Redesigning a nanobody against a MIB/HERC2 domain-containing protein

The starting design is a nanobody that grips its target with two loops, CDR2 and CDR3. The target is a eumetazoan MIB/HERC2 domain-containing protein, possibly a single domain of it.

Starting nanobody: QVQLVESGGGSVQPGESLRLSCQASGRTFSDMTMAWYRQAPGKQRELVARISRAGFKEYGDSAWGRFTISRDNTRNTVYLQMTSLNVEDTAVYYCNGELLLKNSPEGVAEYWGRGTQVTVSS

Target: MAMNLLGTRVVRGQDWEWGNQDGGEGFVGTVAQVGKDKKSPATAQLVYVQWDCGRKHDYRAGKQGKHDLRVFCLTNGGE

A model of the two together, with the target as the first chain:
Amino acid sequence: MAMNLLGTRVVRGQDWEWGNQDGGEGFVGTVAQVGKDKKSPATAQLVYVQWDCGRKHDYRAGKQGKHDLRVFCLTNGGE
Amino acid sequence: QVQLVESGGGSVQPGESLRLSCQASGRTFSDMTMAWYRQAPGKQRELVARISRAGFKEYGDSAWGRFTISRDNTRNTVYLQMTSLNVEDTAVYYCNGELLLKNSPEGVAEYWGRGTQVTVSS
Repeated sequence: MAMNLLGTRVVRGQDWEWGNQDGGEGFVGTVAQVGKDKKSPATAQLVYVQWDCGRKHDYRAGKQGKHDLRVFCLTNGGE
Repeated sequence: QVQLVESGGGSVQPGESLRLSCQASGRTFSDMTMAWYRQAPGKQRELVARISRAGFKEYGDSAWGRFTISRDNTRNTVYLQMTSLNVEDTAVYYCNGELLLKNSPEGVAEYWGRGTQVTVSS
């Protein structure tokens, strides 16, 4: 999934610890850049997210089972 | 509680190069997104370059591939290498830091340096 994240629409994930950097729960951003986490290079990815609220920050994706973000989709419900 | 101190400003002639440095106090630099902004008299402050804590870089329109931002986490320092300077680059250059905070409502604390003057004139 590494390079396939570029341009992906995302929302805060289950491991989110960053307050309202995203504008609040349910707010959407776009992955603007993707790289590897030098501290955990085998499985972790780093993403630079442009939030629709105007902010940009980087986040760790997939690091040791932790996800700051999840893919935004208009799903039909929780299956 | 983070202090940011810029250095390396000065007067140069058009076409010359200058390297700015900004050193952060404390032990939180590796968790900070760092940036350079500039403001010329009578103009709004504008982003020159930003480097995330992970090293992702972003440049403002004014940089036009002439400027390079970099960071050295072992020295708590962010750099702006400026080349091909022209008179339009004359401004006060400000170091900016955004400390990313876990479990905080804002998620970030912002810090500014006092600025360093860059003057380009013949």

Residues are numbered sequentially along each chain, not by an antibody scheme. CDR2 lies against the target's strands, with the binder's Ser52, Arg53 and Ala54 gathered around target Asp58 and the binder's Phe56 covering a patch beside target Tyr48. CDR3 reaches target His57 and follows the target loop from Glu17 to Gln21, largely through backbone hydrogen bonds.

All structures, and all verdicts on whether binding rises, falls or holds, come from computation rather than measurement. Each mutant is compared with the parent, the best design so far.

1. R50Y+R53N+F56M alters CDR2, where Arg50 grazes target Tyr48, Arg53 forms a salt bridge with target Asp58, and Phe56 rests on target Gln33, Val34, Gly35, Leu46, Val47, Tyr48 and Asp58. The mutant is predicted to weaken binding. No reliable pose emerges. Losing the salt bridge and the broad ring could both matter, but the edits cannot be separated.

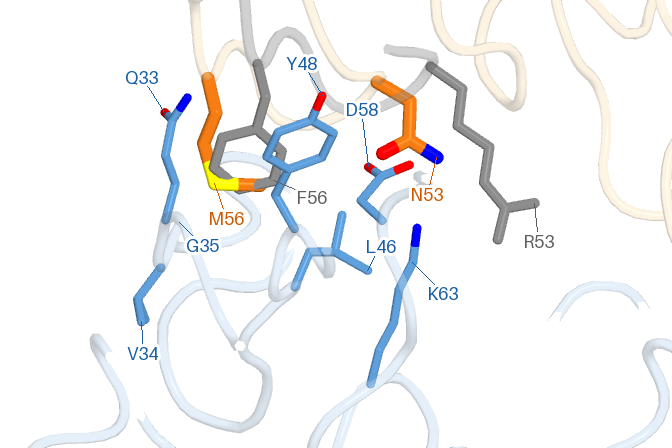
F56M and R53N near target Val34, Tyr48 and Asp58, with old side chains gray, new ones orange and target residues blue. Only one of the repeated predictions is pictured each time, with dashes for its possible hydrogen bonds; the text follows the consensus of the predictions, so the two can differ.

2. In T33Q+K57T+E110D, the binder's Thr33 (CDR1) and Glu110 (CDR3) start without steady contacts, while its Lys57 (CDR2) bonds through the backbone to target Gln33. The combination is computed to be favorable and becomes the parent. The binder's new Gln33 hydrogen-bonds to target Tyr48 and the backbone of target Lys56, Thr57 keeps the backbone bond, and Asp110 brushes target Arg55. Glutamine's longer reach plausibly helps, though no edit is tested alone.

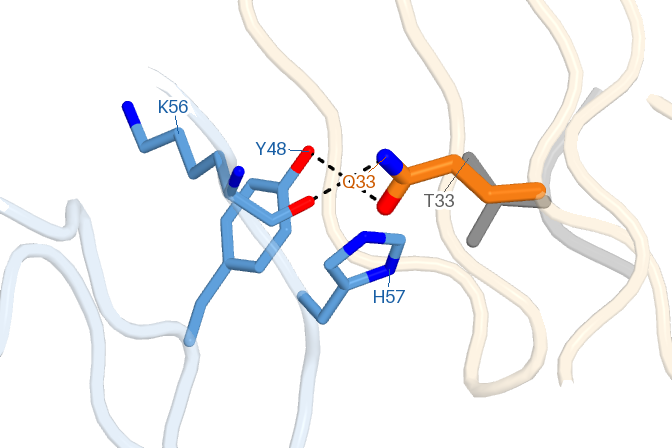
T33Q beside target Tyr48, Lys56 and His57.

3. R53K exchanges the arginine paired with target Asp58 for lysine. This is predicted to be harmless but no improvement, so the parent stays. Lysine keeps the salt bridge, suggesting that either positive side chain can serve.

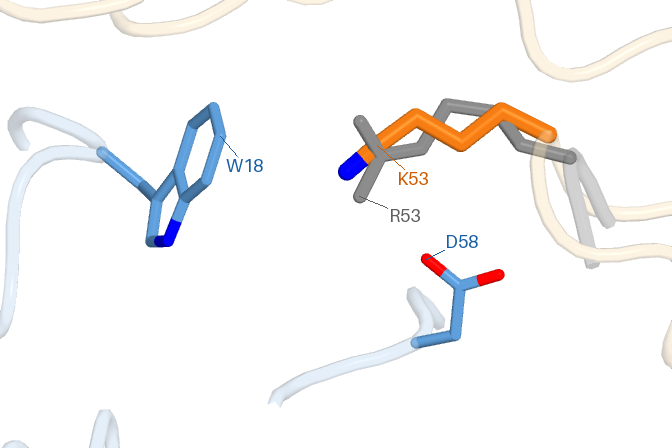
R53K with target Trp18 and Asp58.

4. Q33M+S52Q replaces the binder's Gln33, bonded to target Tyr48 and Lys56, and its Ser52, which sits against target Tyr48 and Asp58 and hydrogen-bonds to the latter. The pair is computed to be unfavorable. Met33 lies against target His57, and Gln52 retains only the Tyr48 contact. Both positions give up their hydrogen bonds, a likely cost.

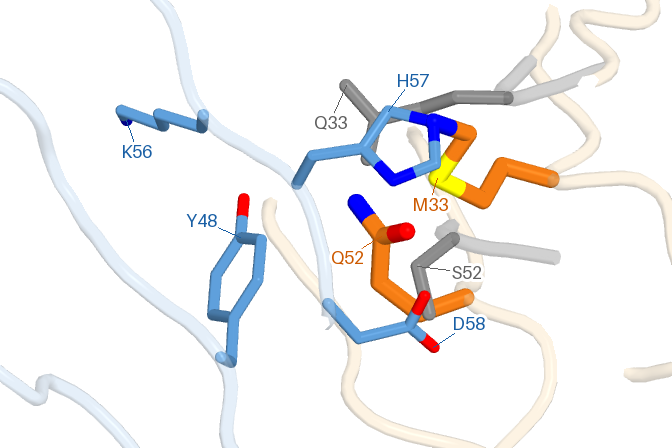
S52Q and Q33M among target Tyr48, Lys56, His57 and Asp58.

5. S52R puts a long, positive side chain where serine bonds to target Asp58. Binding is predicted to weaken sharply. The model finds no convincing pose. Although arginine complements aspartate in charge, it probably cannot fit the space beside target Tyr48.

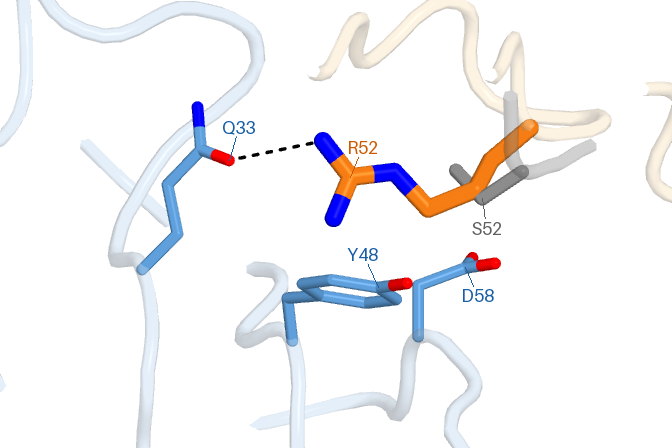
S52R near target Gln33, Tyr48 and Asp58.

6. S104G+E106I changes two CDR3 residues that only skim the target loop around Asn20. Predicted binding is essentially unchanged, and the parent is kept. Gly104 remains peripheral, while Ile106 makes a backbone-to-backbone bond with target Gln21. Neither original side chain appears essential.

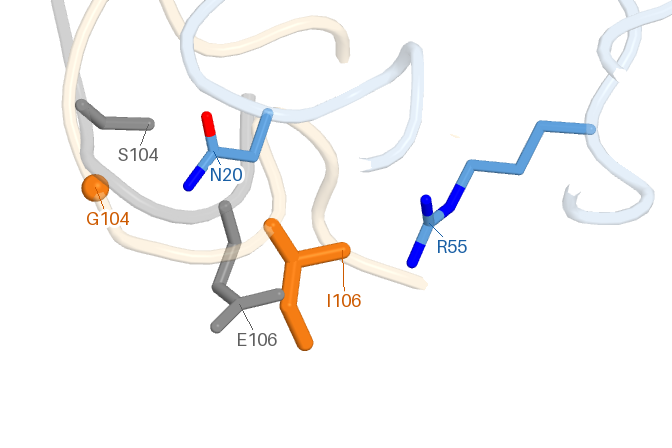
E106I and S104G near target Asn20 and Arg55.

7. L100Y+G107K also concerns CDR3, where Leu100 contacts target Trp18 and His57 and the Gly107 backbone bonds to target Gln21. The result is computed to be unfavorable. Tyr100 hydrogen-bonds to target Arg55 and His57, but Lys107 holds nothing steadily, and the binder's Val108 and Gln33 lose their links to target Gln21 and Tyr48, respectively. The larger residues may displace the loop.

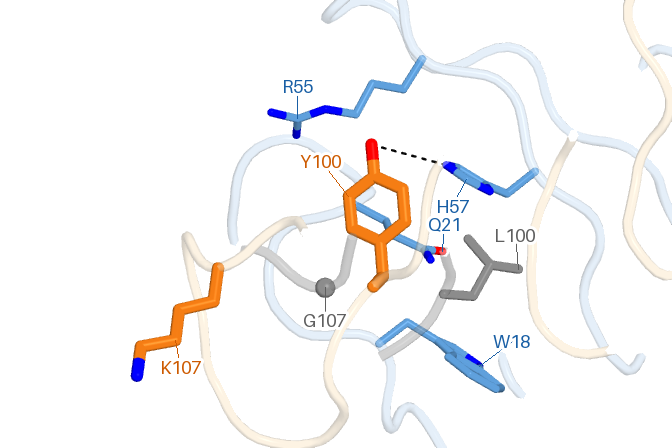
L100Y and G107K with target Trp18, Gln21, Arg55 and His57.

8. F56R substitutes arginine for the ring spanning target Gln33 to Gly35 and Leu46 to Tyr48. The edit is predicted to be very harmful. No dependable pose remains, probably because a flexible, charged side chain is a poor cover for this largely nonpolar patch.

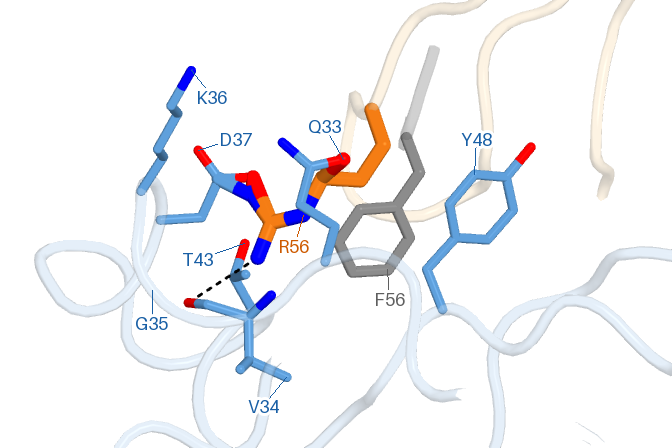
F56R near target Gln33, Val34, Gly35 and Tyr48.

9. R50E reverses the charge of a CDR2 residue that lightly touches target Tyr48 and Lys56. It is predicted to strengthen binding and is carried forward. Glu50 hydrogen-bonds to that tyrosine and forms a salt bridge with the lysine, so attraction likely replaces repulsion. Nearby, the binder's Glu58 gains a bond to target Gln33, and its Phe56 reaches target Thr43.

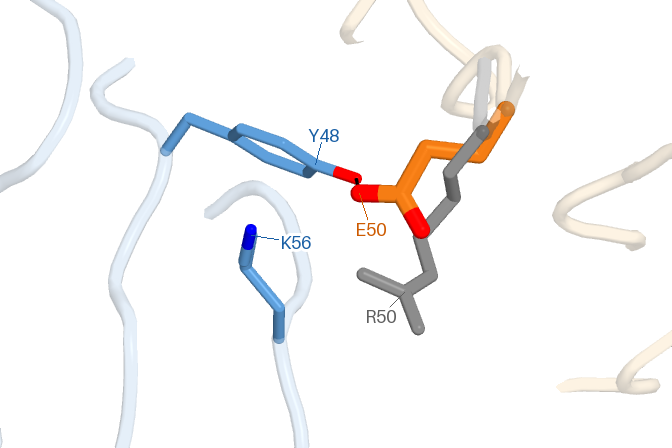
R50E beside target Tyr48 and Lys56.

10. S52E+L100M changes the serine bonded to target Asp58 and the leucine against target Trp18 and His57. This mutant is computed to be strongly unfavorable. Met100 keeps leucine's partners and adds target Gln21, but Glu52 loses the hydrogen bond and brings negative charge close to target Asp58. That repulsion is the likelier cause.

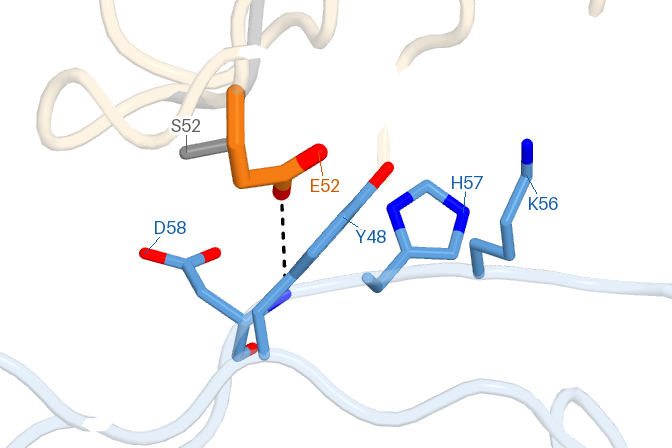
S52E among target Tyr48, Lys56, His57 and Asp58.

11. Q33S+D110V replaces the binder's Gln33, which engages target Tyr48, Lys56 and His57, and its Asp110, now in a salt bridge with target Arg55. Weaker binding is predicted. Neither new residue keeps a steady contact: serine is presumably too short, and valine has no charge to offer.

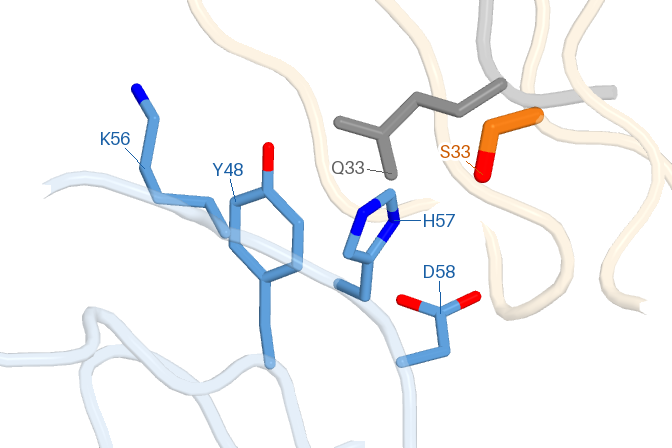
Q33S with target Tyr48, Lys56, His57 and Asp58.

12. A54H enlarges a CDR2 residue whose backbone bonds to target Asp58. The edit is predicted to be harmful. His54 adds a hydrogen bond to that aspartate and touches target Leu46, yet the binder's Gln33 loses its bond to target Tyr48, and its Phe56 leaves target Thr43. The ring may gain its contacts by shifting its neighbors.

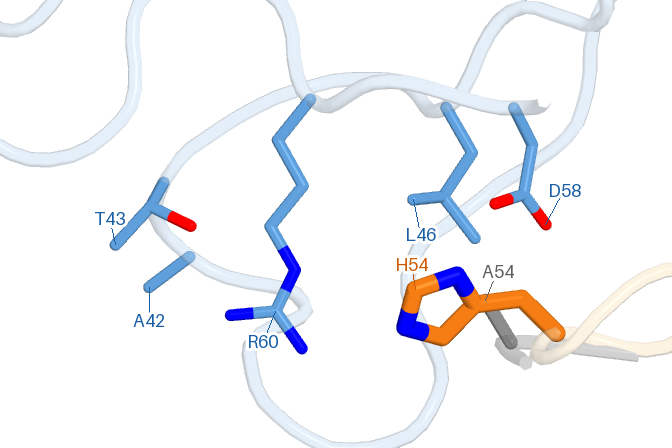
A54H near target Thr43, Leu46 and Asp58.

13. R53K+P105N+V108G alters the binder's Arg53, paired with target Asp58; Pro105, backbone-bonded to target Asn20; and Val108, resting on target Gln21 and Arg55. Together the edits are computed to be unfavorable. Lys53 keeps the salt bridge and Asn105 still bonds to target Asn20, but the proline's backbone bonds are gone and Gly108 loses contact. Since R53K alone was tolerated earlier, a loosened CDR3 is the likelier explanation.

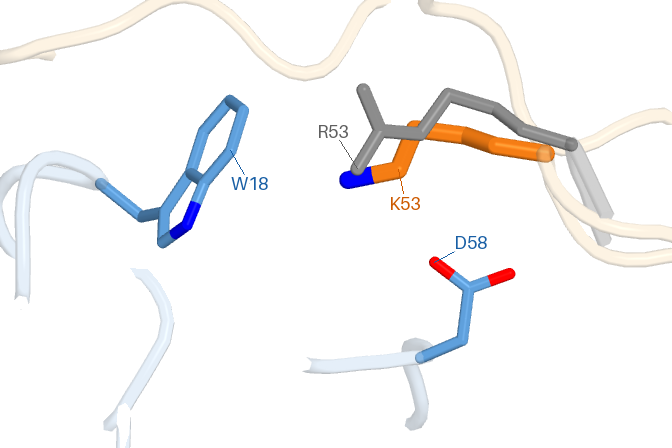
R53K alongside target Trp18 and Asp58.

14. A54S+E98V+D110A changes the alanine at target Asp58 and the CDR3 acids that pair with target Arg55, of which Glu98 also bonds to target His57. The mutant is predicted to weaken binding greatly. Ser54 adds a bond to target Asp58, but Val98 merely leans on target His57 and Ala110 makes no steady contact. Leaving the target's arginine without these partners probably outweighs the gain.

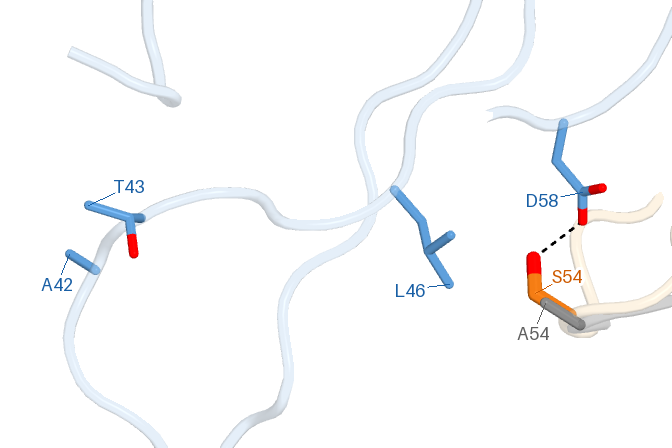
A54S near target Thr43, Leu46 and Asp58.

15. S52G removes the small side chain lodged against target Tyr48 and Asp58. The change is computed to be highly unfavorable. No trustworthy pose is found. Crowding cannot explain this, so serine's hydroxyl, or its restraint on the backbone, seems to matter as well as its size.

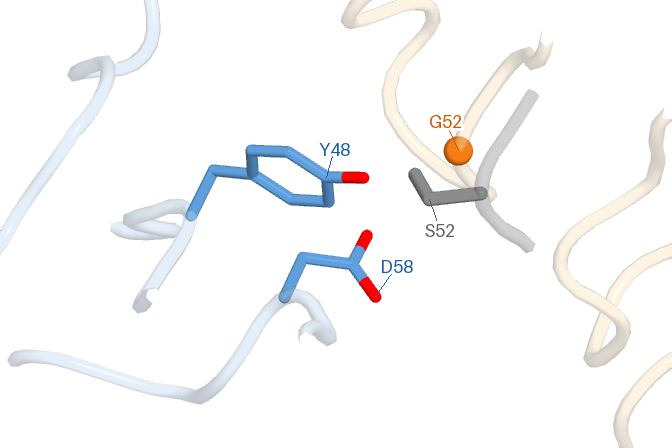
S52G beside target Tyr48 and Asp58.

16. L100M+S104T edits the leucine on target Trp18 and His57 and a serine that grazes target Gly19 and Asn20. The pair is predicted to be helpful and becomes the parent. Met100 extends to target Gln21, Thr104 stays marginal, and the binder's Glu106 gains a backbone bond to that glutamine. Flexible methionine may fit better, though its share is not isolated. This also points to S52E as the problem in mutant 10.

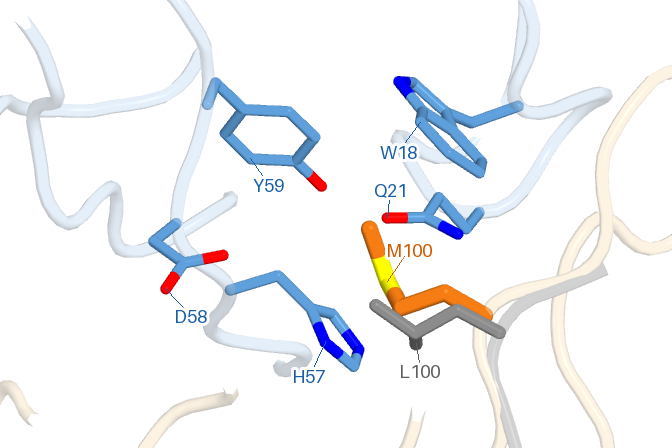
L100M among target Trp18, Gln21 and His57.

17. R53F+M100V+E106H replaces the binder's Arg53, bonded to target Asp58; Met100, against target Trp18, Gln21 and His57; and Glu106, backbone-bonded to target Gln21. A large loss of binding is predicted. Phe53 touches the aspartate without bonding, Val100 hardly reaches methionine's partners, and His106 has no steady contact. Any of these losses could contribute.

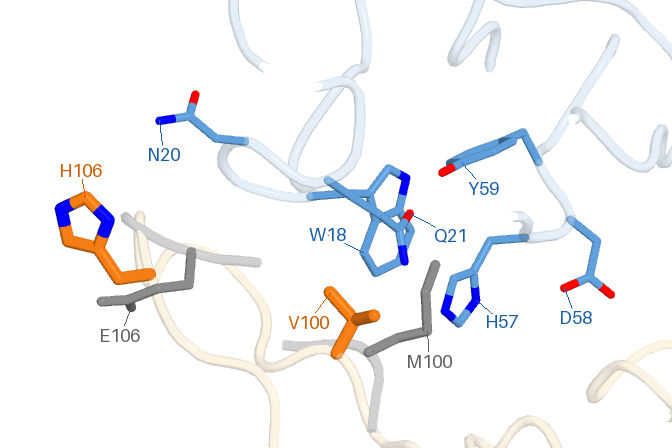
M100V and E106H with target Trp18, Asn20, Gln21 and His57.

18. E106R reverses the charge of the CDR3 residue whose backbone bonds to target Gln21. It is computed to be unfavorable. The bond disappears and Arg106 sits near target Arg55. Because neutral isoleucine was tolerated in mutant 6, repulsion is a better explanation than a need for glutamate.

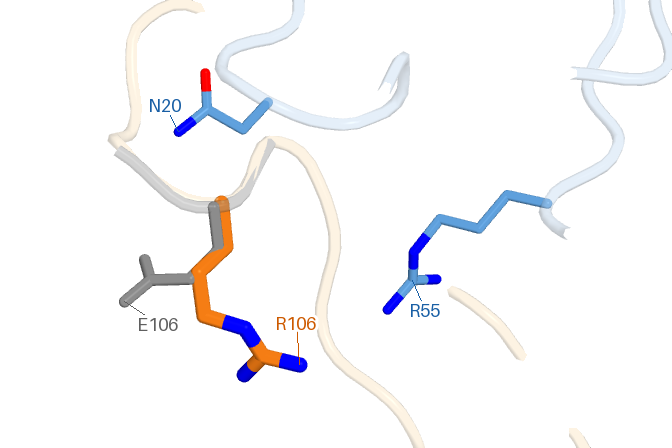
E106R near target Asn20 and Arg55.

19. M100Y+N103G+E106D changes the methionine on target Trp18, Gln21 and His57, plus the residues backbone-bonded to target Glu17 and Gln21. The combination is predicted to be very harmful. Tyr100 shifts toward target Gly19, Asp106 bonds to target Asn20 instead, and Gly103 loses contact. The binder's Gln33 also leaves target Tyr48 and His57, suggesting that a rearranged CDR3 disturbs the wider interface.

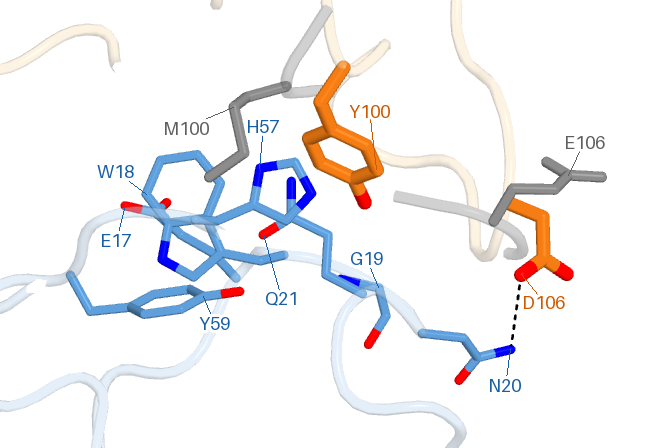
M100Y and E106D with target Trp18, Gly19, Asn20, Gln21 and His57.

The best design is mutant 16, carrying T33Q+R50E+K57T+L100M+S104T+E110D. Its modelled interface is confident, and it is predicted to bind far better than the start.

Final nanobody: QVQLVESGGGSVQPGESLRLSCQASGRTFSDMQMAWYRQAPGKQRELVAEISRAGFTEYGDSAWGRFTISRDNTRNTVYLQMTSLNVEDTAVYYCNGELMLKNTPEGVADYWGRGTQVTVSS

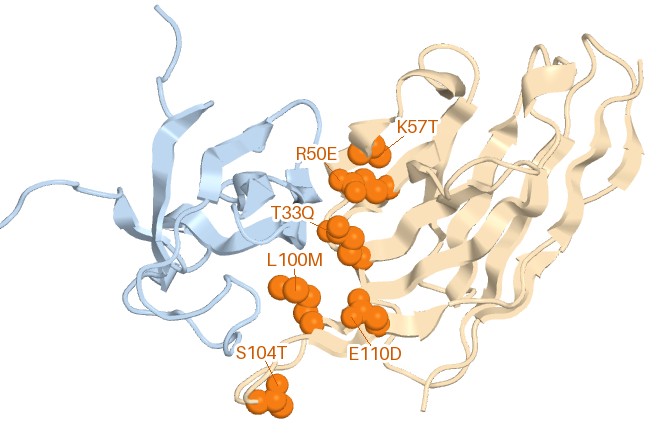
The final complex, with the target pale blue, the binder pale orange and the side chains that differ from the start as orange spheres.

On the binder's CDR2, the predictions favor a small hydroxyl at position 52, arginine or lysine at 53 and a compact alanine at 54, all around target Asp58, with phenylalanine at 56 covering the neighboring patch. They favor glutamine at binder position 33 and glutamate at 50 to engage target Tyr48 and Lys56. In CDR3, they favor acids at 98 and 110 facing target Arg55, methionine at 100 against target Trp18, Gln21 and His57, and preserved backbone bonds along the target loop. The preferences at 33, 98, 100 and 110 are less certain because they rest on combined edits.

The predictions argue against replacing the binder's Ser52, putting charge at 56 or bulk at 54, or placing like charges near target Asp58, Lys56 or Arg55. A new contact is a poor bargain when it costs established ones.